Q: The target is a DUF3240 domain-containing protein from Helicobacter, and the site is a mostly helical patch rich in charged residues. The binder is an antibody Fv.

Target sequence: MCVFEIYADIRLKDAIVDMLLERRLNDFFYFVCDKYASRTLLQTSREQVSGRKEYGVFRLFVDYDSADELSRAIYEEYEREGVRCYMLEGVKEVP

Starting design: VH: QVQLQQWGAGLLKPSETLSLTCAVYGGSFDFLIWSWIRQPPGKGLEWIGEINREGDTNYNPSLKSRVTMSVDTSKNQFSLKVSSVTAADTAVYFCARVFGRRRGMSVWGKGTTVTVSS VL: QSVLTQPPSASGTPGQRVSISCSGSSSNIGGNFVWWYQQLPGTAPKLLIFMNDAQPSGVPDRFSGSKSGTSASLAISGLRSEDEADYYCAAGDSSLNRAVFGTGTKVTVL

Modelled complex:
């Protein structure tokens, strides 16, 4: 089992939710957060003043094969939109 | 929870242009596809077309010559125009959110009744 | 323009199982997901089944979908008076490059 995380602009939330549901991945968490980034990533006046951009993180607890397939799908669809995926292996649910 | 609110003029005379707007609340607008569907009185559903945030459209060929869809990305809205209406355009018009890229409708607006009278 | 064919009506008594067929072709049901919508009288359609057999949150388990070849079926088990509605199947159509809808089935609870 692994933890798979998808970091994306908050404006992509519902599109990524559809992608997850399309793959029958209907059990995940979503967190809203701020991403602090260089000025080249900040596009609105509010973002440029604050030095941050509104993001969200999807967290899934899935097997490695599901995580690997999903990472390829995210890359293919959203690479140009700056979406990042991360995986932590060797995770188990307790008890 | 995504909600769709739609509005526009409901009573038209023949040859006028139908104009409807749908606003998206409670969800994102980016990388999603938006659709208009209509239902004549006592009849089934007819797909009119779809549009994305970039303004790319796909229309029902039987209506394509009279249909224009557009987006207003600053307001998270999309719109339908049907020119040169006739009594055959009398229907309830629904906006809808398309599920992913699969042309199934995940969320529907409540509908706008449009009547074209003589 | 309807491309998918459904029976125009179906009926049952409370507690019965009612099934609605949806017939299409290889360019729509055969190669694409099937969707089902419920339309209660005077209201907008509501997503009932997505991706052949999946239920969105809030849809009772007594609604089930299935697909075989170029045909699909919606089943309503434990029929209730509030199930009296029109039911539409739908699919993407690869040759027409658009969504296509079924002809609709009026379900009456006797």
């Amino acid at each position: 089992m692994c933890v798979f995380e998808i970091y994306a602009d908050i404006r992509l939330k519902d599109a990524i939710v559809d992608m997850l549901l399309e793959r029958r991945l209907n059990d995940f968490f979503y967190f809203v957060c701020d991403k602090y980034a260089s000025r080249t990533l900040l596009q609105t006046s509010r973002e440029q003043v604050s030095g941050r951009k509104e993001y969200g993180v999807f967290r899934l607890f899935v097997d490695y094969d599901s995580a690997d397939e999903l990472s390829r799908a995210i890359y293919e669809e959203y690479e140009r939109e700056g979406v990042r995926c991360y995986m932590l292996e060797g995770v188990k649910e307790v008890p | 929870q995504v909600q769709l609110q739609q509005w526009g003029a409901g009573l038209l005379k023949p040859s006028e242009t139908l104009s409807l707007t749908c606003a998206v609340y409670g969800g994102s607008f980016d990388f999603l596809i938006w659709s208009w569907i209509r239902q004549p009185p006592g009849k089934g559903l007819e797909w009119i077309g779809e549009i994305n945030r970039e303004g790319d459209t796909n229309y029902n060929p039987s209506l394509k010559s009279r249909v224009t869809m557009s987006v207003d990305t600053s307001k998270n809205q999309f719109s339908l125009k049907v020119s040169s209406v006739t009594a055959a355009d009398t229907a309830v018009y629904f906006c809808a959110r398309v599920f992913g890229r699969r042309r199934g409708m995940s969320v529907w607006g409540k509908g706008t009744t449009v009547t074209v009278s003589s | 323009q309807s491309v998918l064919t459904q029976p125009p009506s179906a009926s049952g008594t409370p507690g019965q199982r009612v099934s609605i067929s949806c017939s299409g072709s290889s360019s729509n049901i055969g190669g694409n997901f099937v969707w089902w919508y419920q339309q209660l009288p005077g209201t907008a359609p509501k997503l009932l089944i997505f991706m052949n057999d999946a239920q969105p949150s809030g849809v009772p388990d007594r609604f089930s979908g299935s697909k075989s070849g170029t045909s699909a079926s919606l089943a309503i088990s434990g029929l209730r008076s509030e199930d009296e509605a029109d039911y539409y199947c739908a699919a993407g159509d690869s040759s027409l490059n658009r969504a296509v809808f079924g002809t609709g089935t009026k379900v009456t609870v006797l």

How do the two meet?

A: All structures and outcomes here are computed, not measured, so real binding may differ. Numbering is sequential along each chain, and binder residues are marked heavy or light. The first heavy-chain CDR loop lies against target R11, L12, D14 and A15, and the third meets D18, L21, E22 and E77. The second light-chain loop reaches target E22 and R24.

Q: The first trial makes heavy F29Y, heavy F99Q and light M51I. Heavy F29 has no consistent target contact, heavy F99 rests against target D18, L21 and E22, and light M51 meets target E22 and R24. Does this weaken or strengthen the association?

A: It weakens it greatly in the prediction, leaving no reliable bound arrangement. Losing the broad ring of heavy F99 is a plausible cause, but the three changes cannot be separated. The starting design remains the current lead.

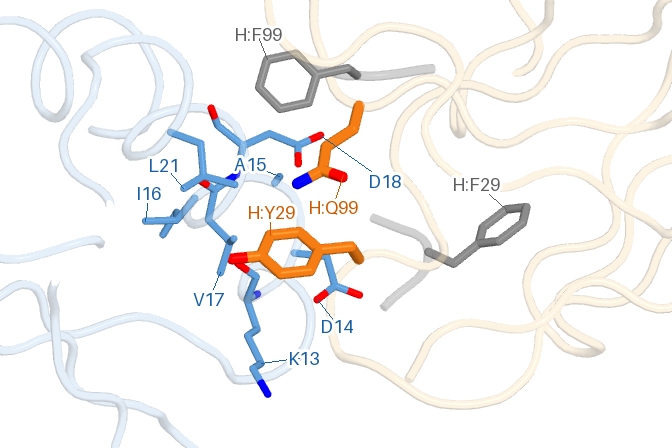
Heavy F99Q and F29Y are overlaid on the earlier pose near target D14, D18 and L21, with old side chains gray, new ones orange and target residues blue. In every panel, a dashed line is a polar contact in that particular model; the text goes by what most predictions agree on, which may be fewer bonds.

Q: Next come heavy S28W, light F33Y and light M51L. Heavy S28 hydrogen-bonds to target R11 and D14, light F33 has no stable contact, and light M51 touches target E22 and R24. Keep, cut, or indifferent?

A: Keep; predicted binding improves greatly, and all three enter the current lead. Heavy W28 spreads over target I10, R11, K13 and D14. Light Y33 grazes target E22, while light L51 retains the E22 packing and a backbone hydrogen bond to target R24. Added contact surface may help, but no single change can take the credit.

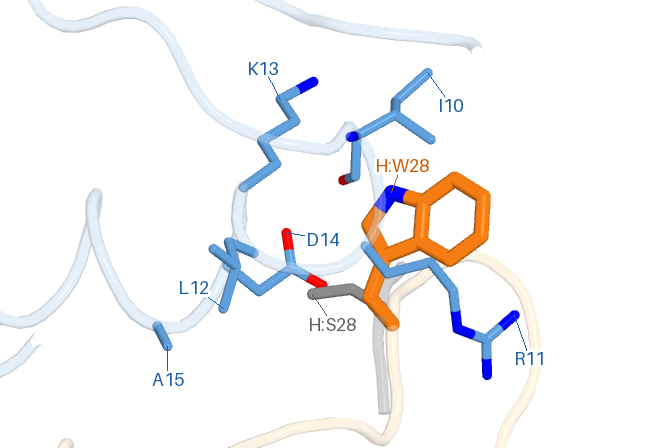
Heavy S28W is shown beside target I10, R11, K13 and D14.

Q: Heavy F31 sits against target L12 and E81, and heavy F99 against target D18, L21 and E22. Does pairing heavy F31W with F99H improve, impair, or maintain binding?

A: It likely impairs it severely, and no convincing complex emerges. Both replacements are aromatic, so a ring alone seems insufficient at one or both positions. Tryptophan may be too large, or histidine too polar.

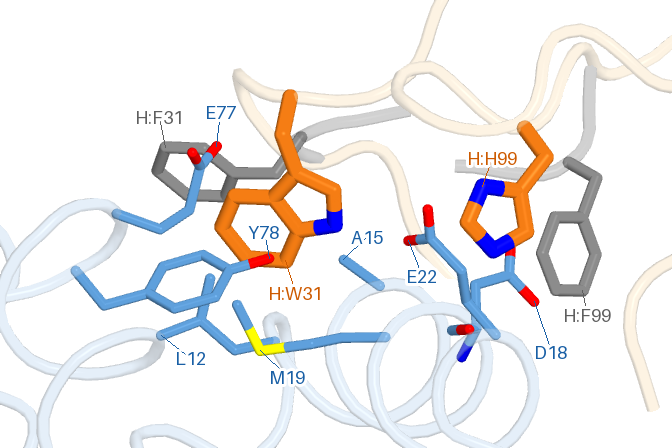
Heavy F31W and F99H are overlaid on the earlier pose near target L12, D18 and E22.

Q: Heavy F31R and F99V alter those same positions, along with heavy V98N, where the valine only brushes target D18. Does recognition improve?

A: No, predicted recognition worsens sharply, and the binder's placement becomes uncertain. Removing two packing rings probably costs contact surface, though the asparagine could also contribute.

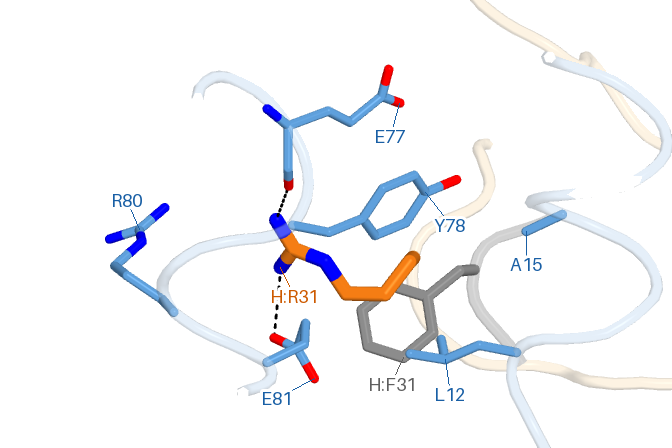
Heavy F31R is shown near target L12, Y78 and E81.

Q: Heavy R102 forms a salt bridge with target E22, which light Y33 just reaches. Do heavy R102W and light Y33H weaken the interaction?

A: Yes, the modelled interaction is far weaker, with no dependable pose. Tryptophan removes a complementary charge and adds bulk near a second altered ring. Any of these effects could disturb the fit around target E22.

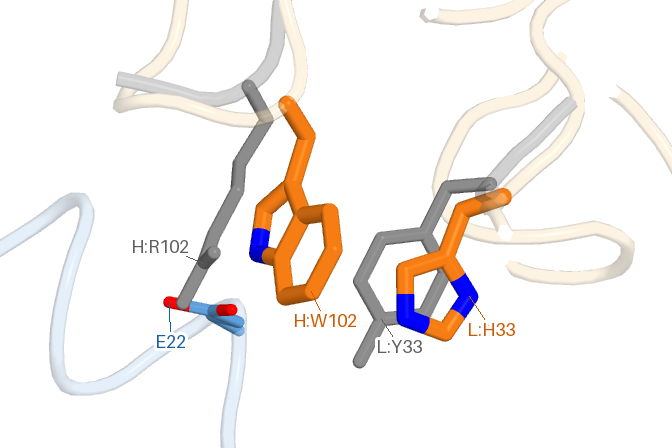
Heavy R102W and light Y33H are overlaid on the earlier pose beside target E22.

Q: Heavy G100 hydrogen-bonds to target D18 through its backbone. Does heavy G100N alone weaken or strengthen the association?

A: It strengthens the predicted association and joins the current lead. Heavy N100 keeps the backbone bond, rests against target D18 and hydrogen-bonds to target E22. Light Y33 also gains a hydrogen bond to that glutamate. A small amide that donates hydrogen bonds seems well suited to this acidic stretch.

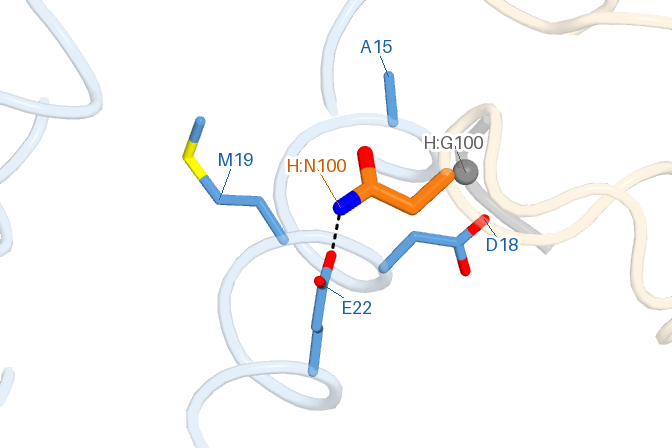
Heavy G100N is shown with target A15, D18, M19 and E22.

Q: Heavy G27 makes only glancing contact with target D14. Give me a call on heavy G27R: keep, cut, or indifferent?

A: Cut; computed binding is far worse, and the complex is poorly defined. So slight a contact does not explain the loss. The loop may need glycine's small size or unusual backbone freedom.

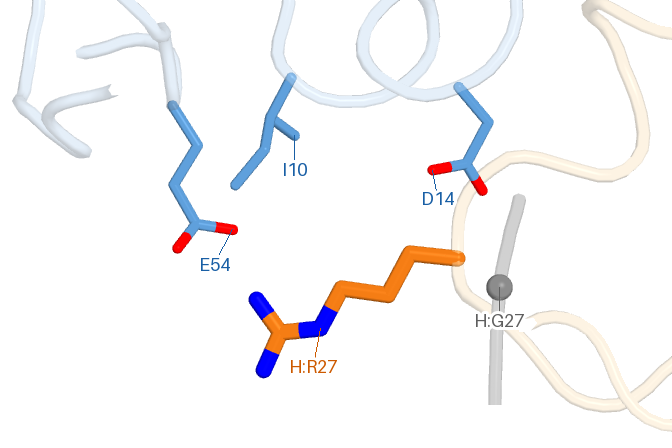
Heavy G27R is overlaid on the earlier pose near target I10, D14 and E54.

Q: Heavy W28 covers target I10, R11, K13 and D14, while heavy N100 engages target D18 and E22. Estimate whether reverting both, with heavy W28S and N100G, improves, impairs, or maintains binding.

A: It likely maintains it, and the current lead keeps heavy W28 and N100. The serine regains hydrogen bonds to target R11 and D14, perhaps offsetting lost packing, and the glycine retains the backbone bond to target D18. This variant differs from the start only by light F33Y and M51L, suggesting that pair carries much of the gain so far. The contacts leave unclear why losing the asparagine shows no cost here.

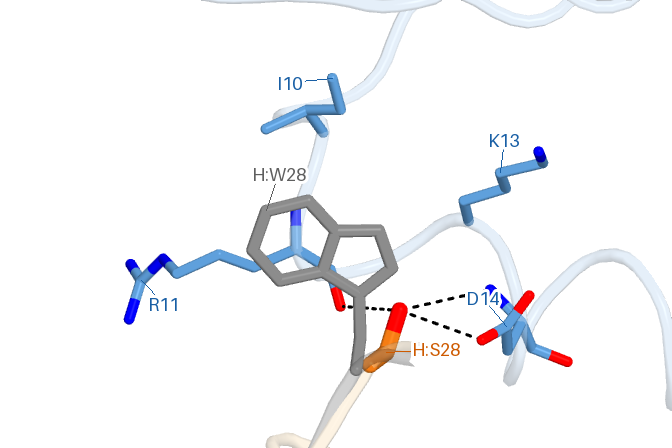
Heavy W28S is shown beside target I10, R11, K13 and D14.

Q: Light F50, a framework residue, lightly touches target L21. Does light F50V confer improved recognition?

A: No, recognition is predicted to be much worse, with no trustworthy placement. The direct contact seems too small to explain that, so the ring may instead support the neighboring binding loops.

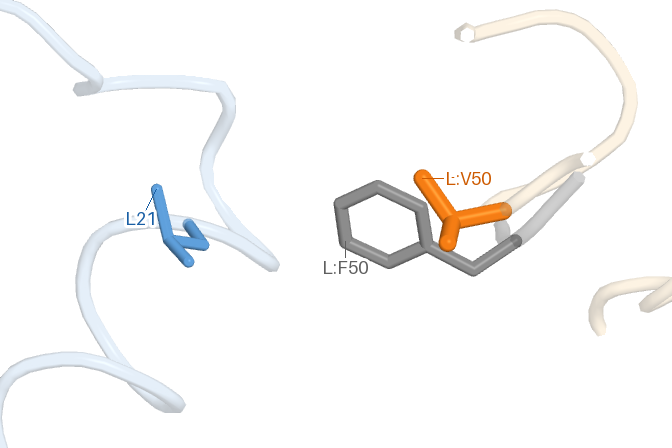
Light F50V is overlaid on the earlier pose beside target L21.

Q: Heavy G27 skims target D14, heavy L32 lies on target D14 and A15, and heavy N100 bonds to target D18 and E22. Do heavy G27Q, L32I and N100Y weaken the interaction?

A: Yes, it weakens greatly in the prediction, and no clear pose remains. Replacing heavy G27 is suspect given the arginine result, but isoleucine's different branching or tyrosine's bulk could also interfere.

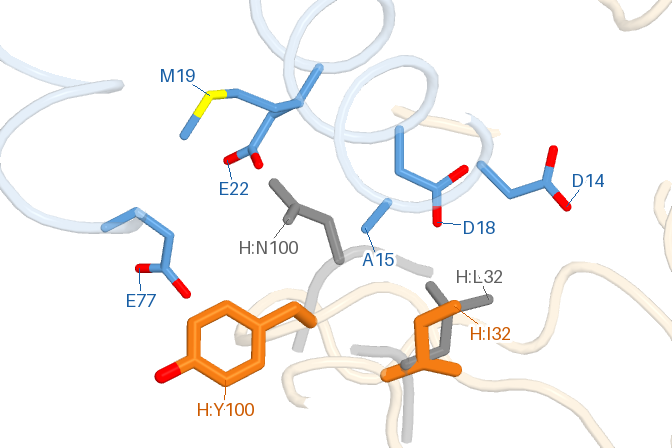
Heavy N100Y and L32I are overlaid on the earlier pose near target D14, A15, D18 and E22.

Q: Heavy V98 scarcely contacts target D18. Does heavy V98K weaken or strengthen the association?

A: It weakens the computed association drastically, leaving the new contacts uncertain. The valine may help shape its loop, a job that a long, charged lysine would do poorly.

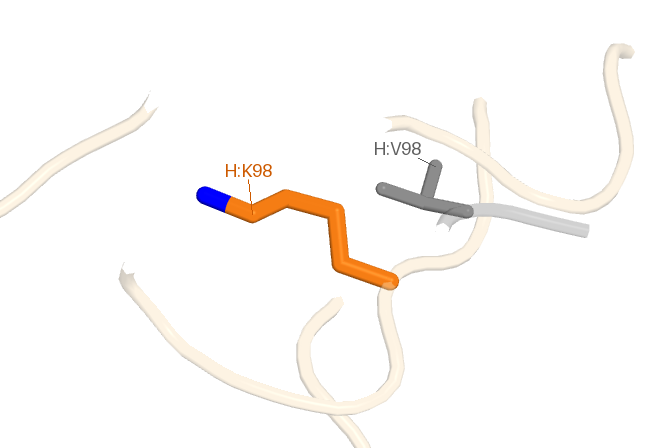
Heavy V98K is shown with no target residue close enough to draw.

Q: Now take heavy F31D, heavy F99W and light L51R. The old residues touch target R11, L12 and E81; target D18, L21 and E22; and target E22 and R24, respectively. Keep, cut, or indifferent?

A: Cut; expected binding falls steeply, without a credible complex. Like charges may be involved, with aspartate near target E81 and arginine near target R24. The tryptophan may also crowd the helix.

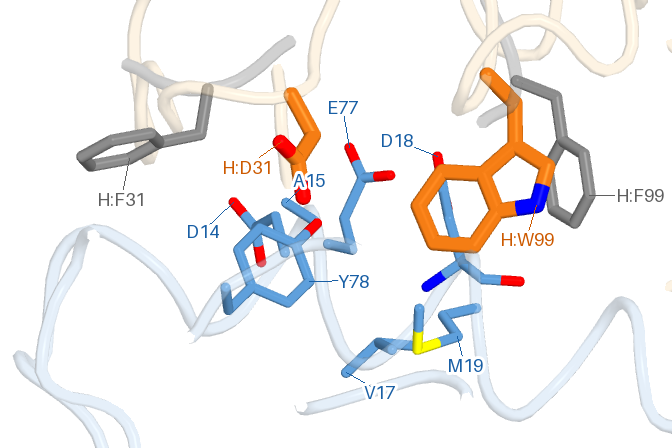
Heavy F31D and F99W are overlaid on the earlier pose near target A15, D18 and Y78.

Q: Heavy L32 contacts target D14 and A15. Heavy R97 bonds to the target D14 backbone and forms a salt bridge with target D18, where heavy F99 also rests. Do heavy L32K, R97H and F99K improve, impair, or maintain binding?

A: They likely impair it badly, and the pose is unresolved. Lysines might seem suited to an acidic helix, but apparently cannot make up for two lost hydrophobic side chains and the arginine's salt bridge.

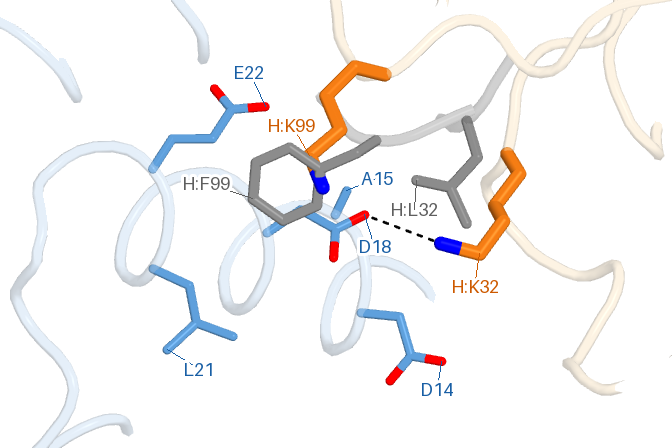
Heavy F99K and L32K are shown with target D14, A15, D18, L21 and E22.

Q: Light D53 forms a salt bridge with target R24. Does light D53Q improve recognition?

A: No, modelled recognition worsens greatly, and the binder has no settled position. Glutamine is polar but neutral, so this lone change suggests that the negative charge opposite target R24 matters.

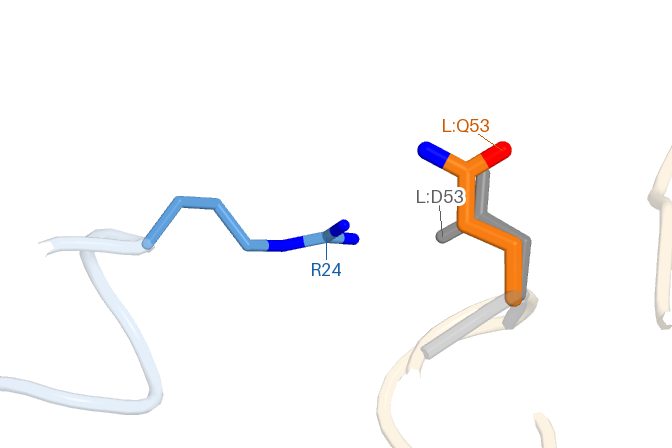
Light D53Q is overlaid on the earlier pose beside target R24.

Q: Heavy F31 nestles against target R11, L12 and E81, and heavy R53 lies near the like charge of target R11. Do heavy F31Y and R53Q weaken the interaction?

A: No, the predicted interaction tightens, and both enter the current lead. Heavy Y31 preserves the packing and adds a hydrogen bond to target E81. Heavy Q53 has no lasting target contact, and heavy R97 loses its bond to the target D14 backbone. The gain may come from the new hydroxyl, relief of charge repulsion, or both.

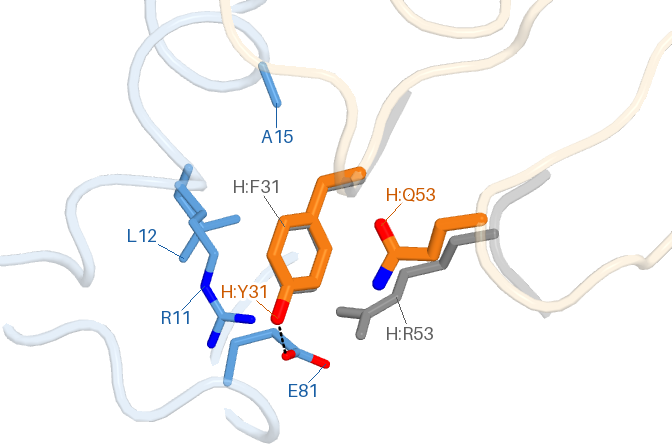
Heavy F31Y and R53Q are shown with target R11, L12, A15 and E81.

Q: Heavy L32 meets target D14 and A15, heavy R97 pairs with target D18, and heavy F99 covers target D18, L21 and E22. Do heavy L32M, R97N and F99H weaken or strengthen the association?

A: They weaken it severely in the prediction, with no reliable contacts to inspect. Methionine stays hydrophobic, but the lost salt bridge and more polar ring could both loosen the hold around target D18.

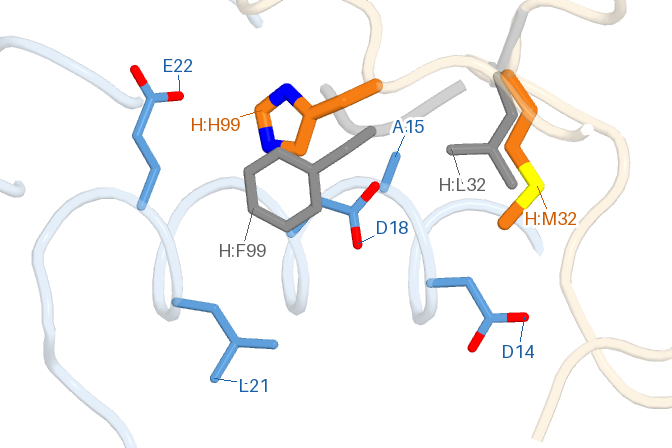
Heavy F99H and L32M are overlaid on the earlier pose near target D14, D18 and L21.

Q: Heavy D30 and R102 form salt bridges with target R11 and E22, respectively, and heavy N100 bonds to target D18 and E22. Estimate the effect of heavy D30S, N100G and R102Y.

A: They likely maintain binding, so the current lead stays. Heavy S30 grazes target R11, heavy G100 keeps the backbone bond to target D18, and heavy Y102 leans on target E22. Both salt bridges seem dispensable in this combination, so charge loss alone is a doubtful explanation for the earlier result with heavy R102W and light Y33H.

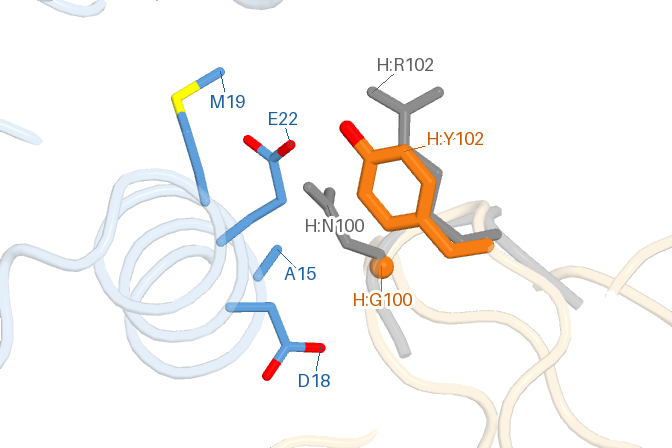
Heavy N100G and R102Y are shown near target D18, M19 and E22.

Q: Heavy G27 brushes target D14, heavy Y31 engages target R11, L12 and E81, and light D53 pairs with target R24. Do heavy G27K, heavy Y31V and light D53G improve, impair, or maintain binding?

A: They likely impair it greatly, leaving no well-defined complex. Heavy G27 and light D53 are each sensitive when changed alone, and valine also gives up the tyrosine's ring and hydroxyl, so all three may contribute.

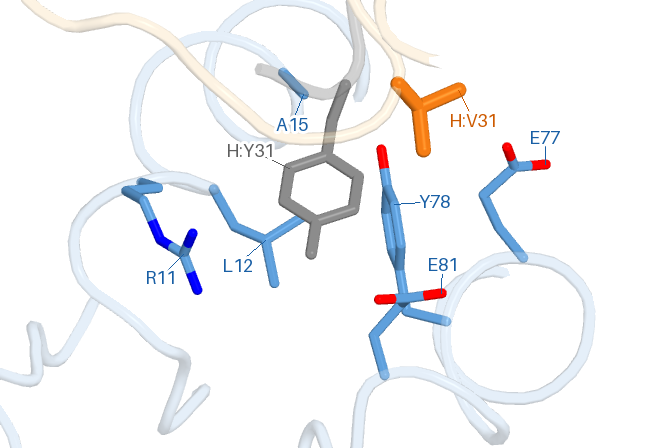
Heavy Y31V is overlaid on the earlier pose near target R11, L12 and E81.

Q: Which design comes out best overall?

A: The current lead, which is predicted to bind far better than the start. It carries heavy S28W, F31Y, R53Q and G100N, with light F33Y and M51L.

Final design: VH: QVQLQQWGAGLLKPSETLSLTCAVYGGWFDYLIWSWIRQPPGKGLEWIGEINQEGDTNYNPSLKSRVTMSVDTSKNQFSLKVSSVTAADTAVYFCARVFNRRRGMSVWGKGTTVTVSS VL: QSVLTQPPSASGTPGQRVSISCSGSSSNIGGNYVWWYQQLPGTAPKLLIFLNDAQPSGVPDRFSGSKSGTSASLAISGLRSEDEADYYCAAGDSSLNRAVFGTGTKVTVL

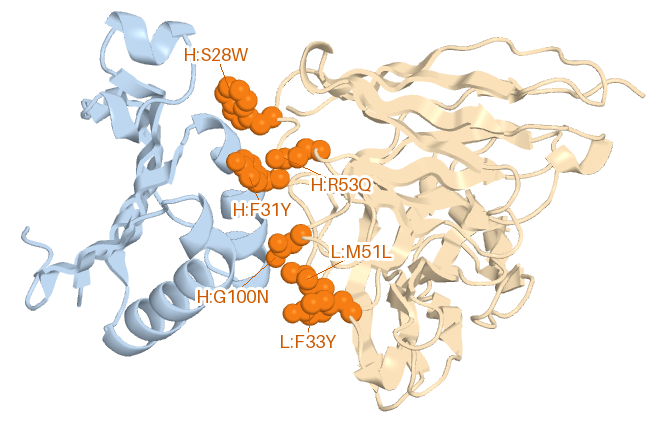
The whole final complex is shown with the target pale blue, the binder pale orange and side chains that differ from the start as orange spheres.

Q: What does this target want from a binder?

A: The predictions favor hydrophobic packing along the helix, with polar partners for its acidic residues. Heavy L32 and F99 supply packing and heavy R97 pairs with target D18, although none is changed alone. Hydrogen-bond donors suit target E22, as with heavy N100 and light Y33, and light L51 packs alongside. Near target R11, L12 and E81, the favored combination is tyrosine at heavy 31 with neutral glutamine at heavy 53. Target R24 appears to need an acidic partner at light 53.

There is some latitude in the combinations tried: tryptophan or serine at heavy 28, aspartate or serine at heavy 30, asparagine or glycine at heavy 100, and arginine or tyrosine at heavy 102. The predictions argue against putting charges at the packing positions heavy 31, 32 and 99, or neutralizing light D53. They also favor preserving heavy G27, heavy V98 and light F50, which hardly touch the target but may hold the binding loops in shape.